The target is a CARD domain-containing protein from Percomorphaceae, or possibly one domain of it: MEEKKLFSVRKEFINRVSTSVLKDLLDVLLQERVINSGEMEDIQAMPRTEKASALIDMVLRKGQLACKILIDAFCKQDPFLSEWLQLKTQR

The starting binder is a nanobody: DVQLVESGGGLVQPGGSLRLSCAASGFTFSRYAMGWFRQAPGKEREFIGAILAFNRWTYYAISERGRFTISRDNSKNTLYLQMNSLRPEDTAVYYCAADENPLNLENNSSGIDYWGQGTLVTVSS

Computed backbone of the complex, before any changes:
Amino acid sequence: MEEKKLFSVRKEFINRVSTSVLKDLLDVLLQERVINSGEMEDIQAMPRTEKASALIDMVLRKGQLACKILIDAFCKQDPFLSEWLQLKTQR
Amino acid sequence: DVQLVESGGGLVQPGGSLRLSCAASGFTFSRYAMGWFRQAPGKEREFIGAILAFNRWTYYAISERGRFTISRDNSKNTLYLQMNSLRPEDTAVYYCAADENPLNLENNSSGIDYWGQGTLVTVSS
Repeated sequence: MEEKKLFSVRKEFINRVSTSVLKDLLDVLLQERVINSGEMEDIQAMPRTEKASALIDMVLRKGQLACKILIDAFCKQDPFLSEWLQLKTQR
Repeated sequence: DVQLVESGGGLVQPGGSLRLSCAASGFTFSRYAMGWFRQAPGKEREFIGAILAFNRWTYYAISERGRFTISRDNSKNTLYLQMNSLRPEDTAVYYCAADENPLNLENNSSGIDYWGQGTLVTVSS
């Protein structure tokens, strides 16, 4: 399911995602109301090295739809890395 | 005076197709995540899937092997469910729903902002 798919790439997401992609992902999740402003502020207050793990772990706790939204946003924002990780959603 | 009005239900033979529509009024449609639910006789209401307000990405809670497609047209304030390769077990009343938080559609159906009245789909020989 979406949670297992996201978890399978957790290590590589944390190690490889750029700061600019992380910011774009947070903006999408806030706009779509997957996260609220408090959650956004909590992550943005963290050291840069902890933001990726905090984001992915928070989304993993929110259920299948939240995981699907993060996967789709990531595929849009970093198509090369997401393709390399085999995350692309079939159309 | 919010309204969600489903249409397009009816009797269809197995293997057939139907497109359901959900016409929305009384709220800013483009700001709401939208979902489809169904309730078969004697069963609890089941979440089918959702489509996001801004990015229009879709999520399907049940795997129908690509038989169902959710879409929306914000210019017509209308949500759609395309159902292909229909089976008798798809017989149910189909409901649309709207919520500003898409996670409520999946996880908190009692807290969903707006519900439609439902449209009956019967799949039978």

Residues are numbered sequentially along each chain, not by an antibody scheme. The structures and binding effects described here may be plausible, but all are computed rather than measured.

The site is mostly helical. The binder's CDR2 gathers around target Glu32: Ala53, Phe54 and Asn55 offer it backbone hydrogen bonds, while Leu52 and Phe54 rest against it. Binder Trp57 and Tyr59 lie along the target helix running from Gln64 to Lys76. In CDR3, Glu100 forms a salt bridge with target Arg33, and Pro102, Leu103 and Glu106 cluster on target Leu65. Each variant is built on the best design so far, the incumbent, and its mutations carry forward only if it ranks higher.

Checked in silico, Tyr59Arg looks like a large downgrade. The binder's tyrosine lies against target Gln64, Leu65 and Lys68, whereas the arginine variant cannot be placed reliably on the target. Trading a flat ring for a positive charge beside a lysine is a plausible cause.

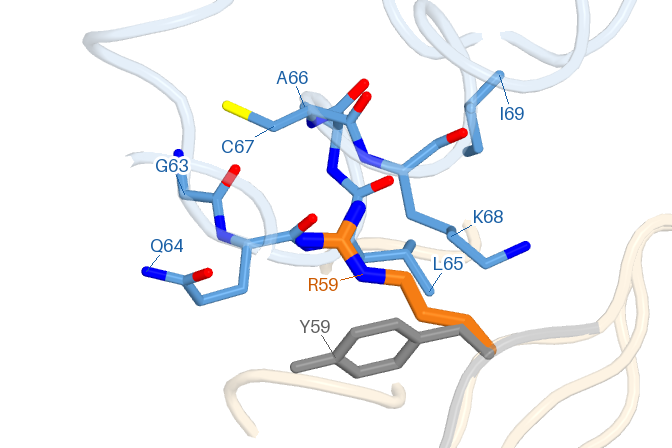
Tyr59Arg is laid onto the earlier pose, with the old side chain gray, the new one orange and target residues, including Gln64, Leu65 and Lys68, blue. Here and below, any dashes link polar atoms that lie close in one sampled model; some don't hold up in repeat predictions, and the text doesn't count them.

I'd call Asn107Thr neutral for predicted binding. This CDR3 asparagine only grazes target Lys62, and threonine makes no lasting contact, so there seems to be little to lose. The incumbent stays.

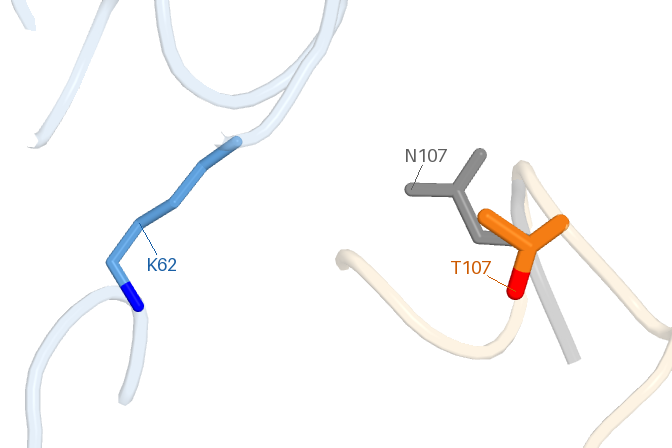
Asn107Thr is shown with target Lys62.

Against the incumbent, Pro102Tyr ranks far lower for predicted binding. The proline sits on target Leu65, and with tyrosine no convincing complex emerges. Proline is compact and restricts the backbone, so the mutation may crowd the interface or loosen CDR3.

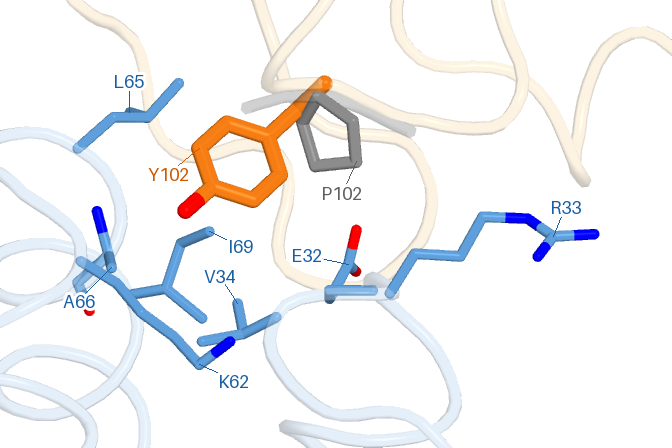
Pro102Tyr is shown among target residues including Val34, Leu65 and Ile69.

With Asn55Ala in place, predicted binding is stronger than the incumbent's. Position 55 gives up its side-chain hydrogen bond to target Glu32 but keeps the backbone one. Nearby, binder Tyr59 leaves target Gln64, settles against Ile69 and Asp72, and hydrogen-bonds to Asp72, while binder Trp57 loses target Val28 and Ile69. The smaller side chain may let CDR2 seat itself more favorably, repaying the lost bond. This variant becomes the incumbent.

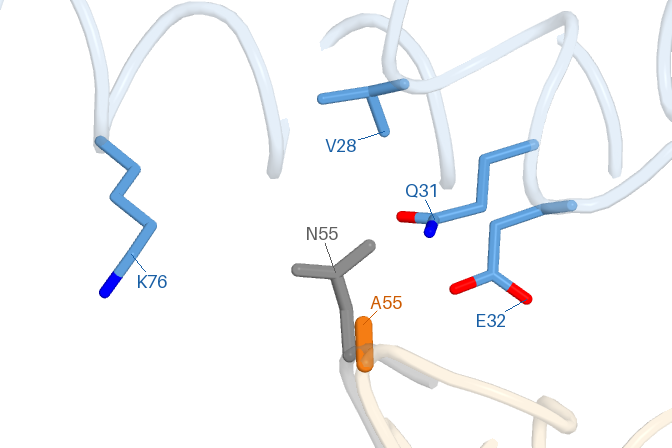
Asn55Ala is shown with target Val28, Gln31, Glu32 and Lys76.

Modelled next, Phe54Leu looks like a major downgrade. The binder's ring covers target Gln31 and Glu32, and the leucine variant has no dependable placement. Leucine is also hydrophobic, which suggests that the ring's size or shape matters.

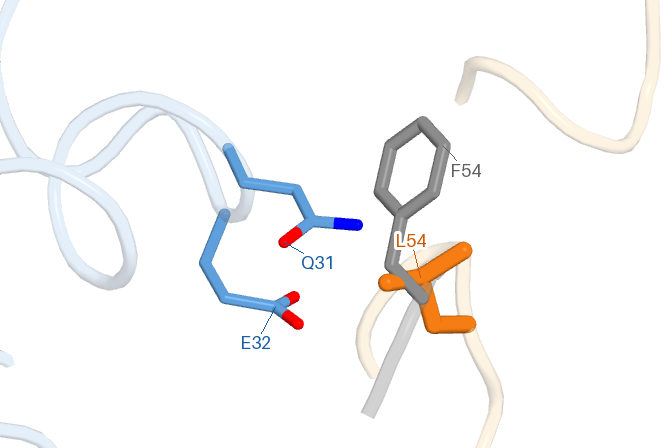
Phe54Leu is shown with target Gln31 and Glu32.

I'd call Ala53Asn with Ala55Ile a heavy loser for predicted binding. Both binder alanines hold target Glu32 through their backbones, and the double mutant finds no clear docking position. Larger side chains may obstruct that close approach, though neither mutation can be blamed alone.

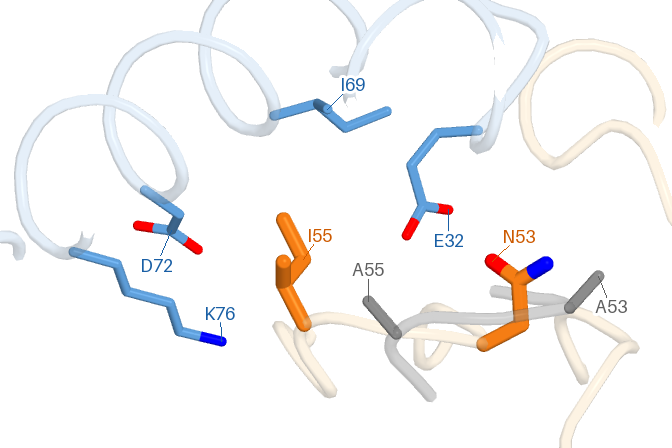
Ala53Asn and Ala55Ile are shown with target Glu32, Ile69, Asp72 and Lys76.

Compared with the incumbent, Leu103Tyr with Asn107Tyr ranks far lower for computed binding. Binder Leu103 nestles against target Lys62, Leu65 and Ala66, with Asn107 brushing the same lysine. With two tyrosines, the binding arrangement becomes uncertain. The rings may be too bulky for this patch, but their effects cannot be separated.

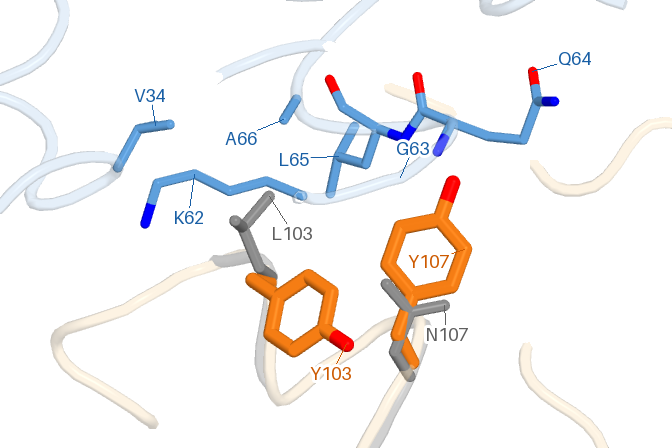
Leu103Tyr and Asn107Tyr are laid onto the earlier pose near target Val34, Lys62, Leu65 and Ala66.

With Tyr59Ile and Pro102Gly in place, binding is expected to be much weaker. In the incumbent, Tyr59 touches target Leu65, Lys68, Ile69 and Arg91 as well as its hydrogen-bond partner Asp72, while Pro102 only skims the surface. The variant yields no trustworthy complex. Isoleucine cannot supply that bond and glycine makes a loop more flexible; either could contribute.

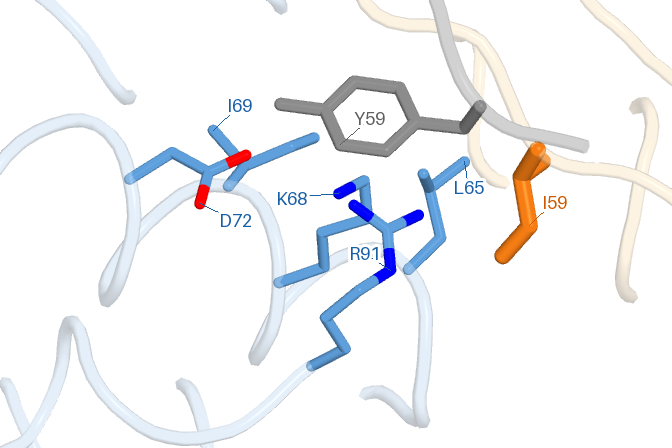
Tyr59Ile is shown with target Leu65, Lys68, Ile69, Asp72 and Arg91.

In silico, Asn101Asp looks like a large downgrade. This CDR3 asparagine lightly touches target Arg33 and Val34, and aspartate keeps only the faint Arg33 contact, forming no salt bridge despite its charge. Elsewhere, binder Trp57 gains target Val28, and binder Tyr60 and Phe68 reach target Arg91. These contacts do not explain the drop.

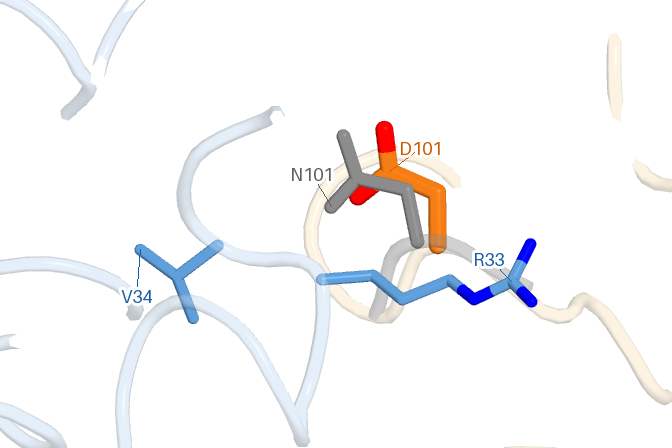
Asn101Asp is shown with target Arg33 and Val34.

I'd call Tyr59Arg, now on the Ala55 background, a heavy loser for predicted binding. It removes a tyrosine that spans the target helix and bonds to Asp72, and again no reliable placement results. Arginine could in principle pair with that aspartate, but apparently cannot stand in for the ring.

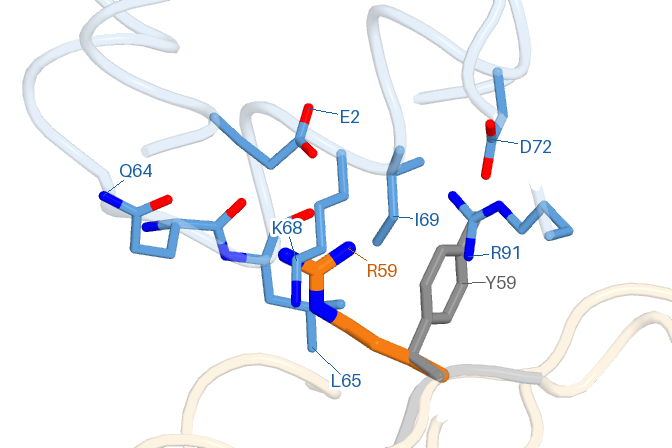
Tyr59Arg is laid onto the earlier pose near target Leu65, Lys68, Ile69 and Asp72.

Benchmarked against the incumbent, Phe54Gly ranks far lower for predicted binding. Glycine leaves no side chain to cover target Gln31 and Glu32, and the model cannot settle on a complex. Lost packing is a likely cause, perhaps compounded by a floppier CDR2.

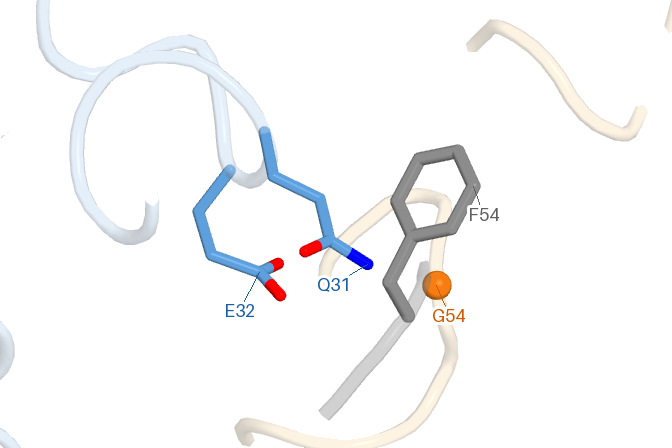
Phe54Gly is shown with target Gln31 and Glu32.

With Phe54Trp and Tyr59Leu together, modelled binding is much weaker. The pair enlarges the ring on target Gln31 and Glu32 and removes the hydroxyl available to target Asp72, leaving the binder's position unresolved. Because both change at once, this does not show whether tryptophan alone would be tolerated.

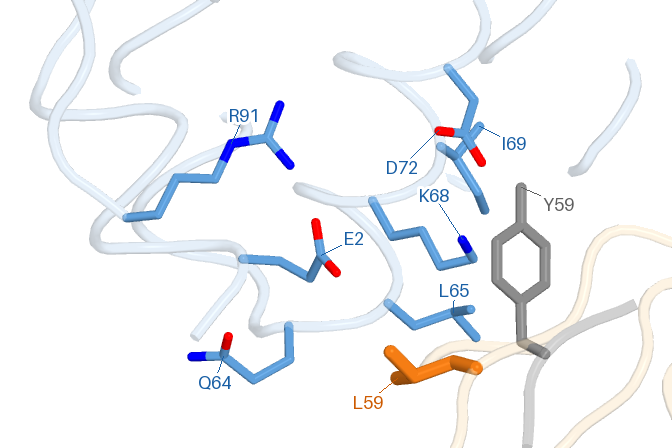
Tyr59Leu is shown among target residues including Leu65, Lys68, Ile69 and Asp72.

Checked computationally, Asp99Ser with Asn107Gln looks like an upgrade. Binder position 99 has no stable target contact before or after. At 107, a glancing touch on target Lys62 becomes a hydrogen bond to its backbone, plausibly because glutamine reaches one carbon farther. That bond may help, but so may removing a charge from CDR3 at 99. Both mutations join Ala55 in the incumbent.

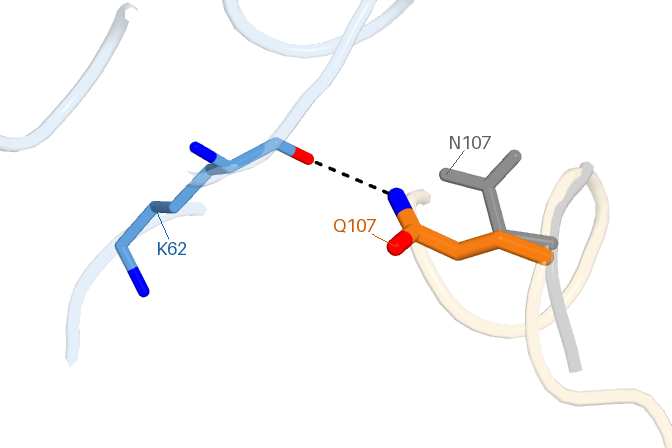
Asn107Gln is shown with target Lys62.

I'd call Ala53Ser a big loser for predicted binding. Serine keeps the backbone bond to target Glu32 and adds one from its side chain. Binder Trp57 also gains target Ile69 and Lys76, and binder Arg31 bonds to target Arg33. However, binder Tyr59 loses its hold on target Ile69 and Asp72, hydrogen bond included. The new hydroxyl may shift the loop, buying contacts at the expense of more valuable ones.

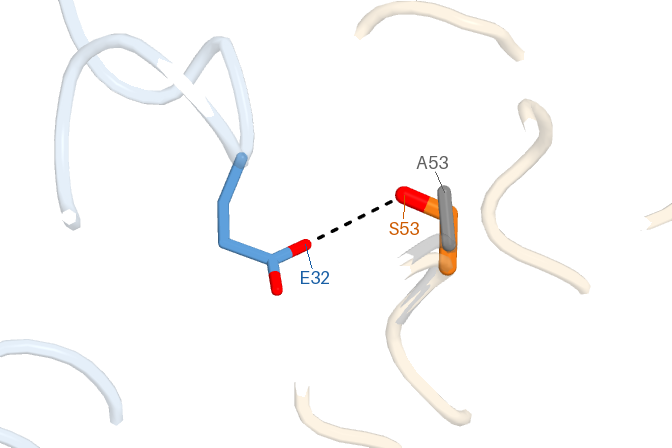
Ala53Ser is shown with target Glu32.

Set against the incumbent, Arg56Gly ranks higher for predicted binding. Neither residue at this CDR2 position keeps in contact with the target, so contacts offer no explanation. Glycine might ease the loop's turn, or shedding a positive charge might suit a lysine-rich site. Gly56 is carried forward.

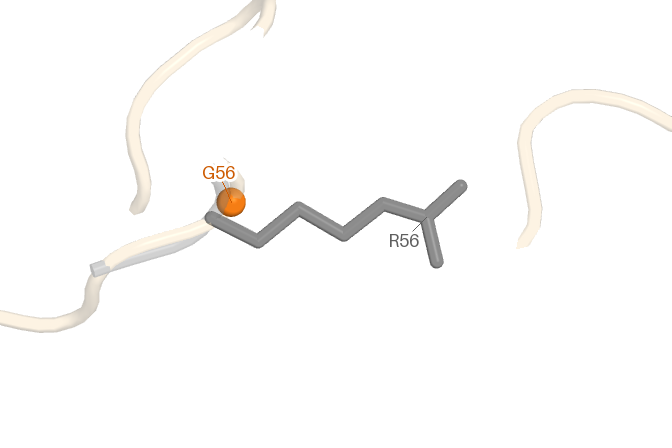
Arg56Gly is shown with no target residue close enough to draw.

With Phe54Leu on this new incumbent, predicted binding is much weaker. This time the complex can be inspected: leucine retains target Gln31 and the backbone bond to Glu32, but no longer lies against Glu32. Binder Tyr59 also loses target Ile69 and Asp72. New contacts from binder Tyr60, Pro102 and Glu106 apparently fail to compensate, suggesting that the phenylalanine helps position the rest of CDR2.

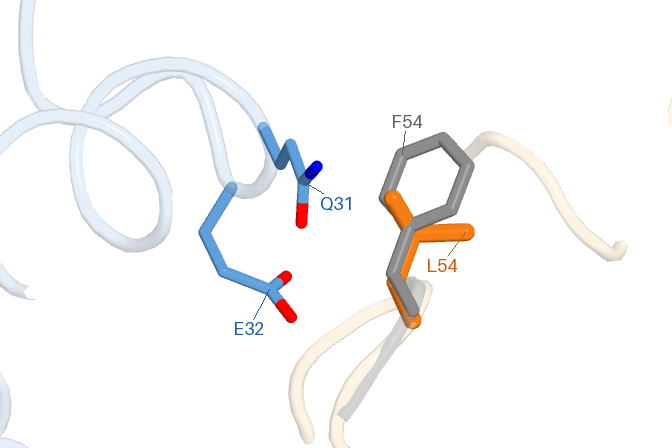
Phe54Leu is shown beside target Gln31 and Glu32.

Evaluated in silico, Tyr59Met looks like a large downgrade. Methionine keeps target Leu65 and Lys68 and adds Gln64, but loses Ile69 and Asp72, including the hydrogen bond. Binder Trp57, Ile62 and Pro102 pick up target Ile69, Met1 and Arg33, respectively. Even so, a flexible hydrophobic chain seems a poor substitute for a rigid ring tipped with a hydroxyl.

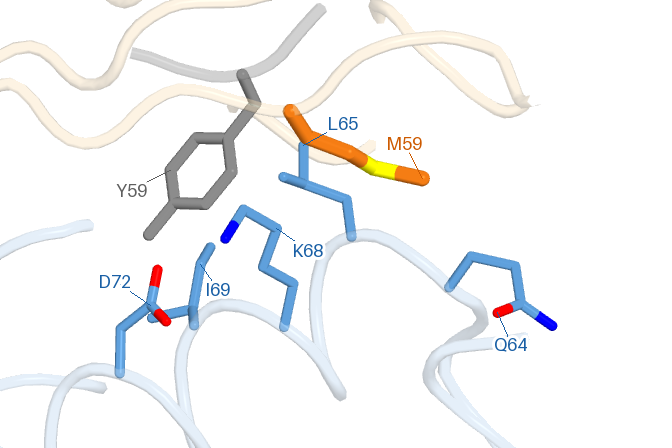
Tyr59Met is shown with target Gln64, Leu65, Lys68, Ile69 and Asp72.

The best design carries Asn55Ala, Arg56Gly, Asp99Ser and Asn107Gln. It ranks far above the start for predicted binding, and its interface is modelled with confidence.

Its sequence is: DVQLVESGGGLVQPGGSLRLSCAASGFTFSRYAMGWFRQAPGKEREFIGAILAFAGWTYYAISERGRFTISRDNSKNTLYLQMNSLRPEDTAVYYCAASENPLNLEQNSSGIDYWGQGTLVTVSS

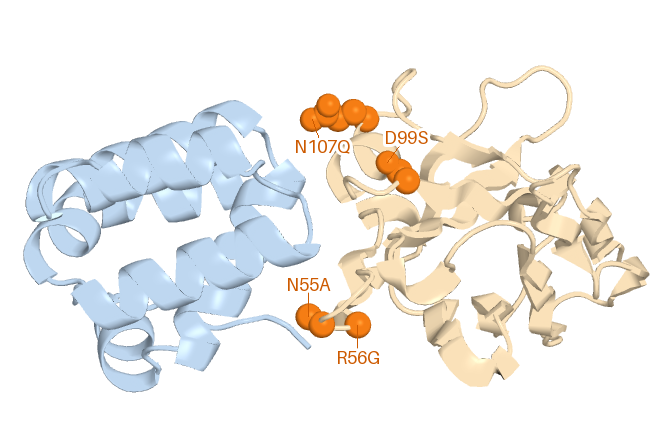
The final complex shows the target in pale blue and the binder in pale orange, with side chains that differ from the start as orange spheres.

The predictions favor a binder that grips target Glu32 with the backbone of positions 53 to 55, supported by Leu52. They prefer small alanines at 53 and 55, phenylalanine between them and glycine at 56. Extra side-chain hydrogen bonds to Glu32 are no guarantee of improvement: alanine outranks both serine at 53 and asparagine at 55.

Along the target helix, they favor binder Tyr59, with its ring against target Leu65, Lys68 and Ile69 and a hydrogen bond to Asp72. That bond appears with Asn55Ala and disappears in several much poorer variants, so it is worth checking even after a mutation elsewhere. Binder Trp57, never mutated here, covers target Asp72, Ala73 and Lys76.

In CDR3, the favored design keeps acidic Glu100 opposite target Arg33, with hydrophobic Leu103 and hydrogen-bonding Glu106 on target Leu65. Binder Gln107 reaches the backbone of target Lys62, though its predicted benefit is seen only together with Ser99. The predictions argue against replacing binder Tyr59, shrinking Phe54, enlarging Ala53, putting aspartate at 101, or introducing tyrosine at 102 or at 103 and 107 together.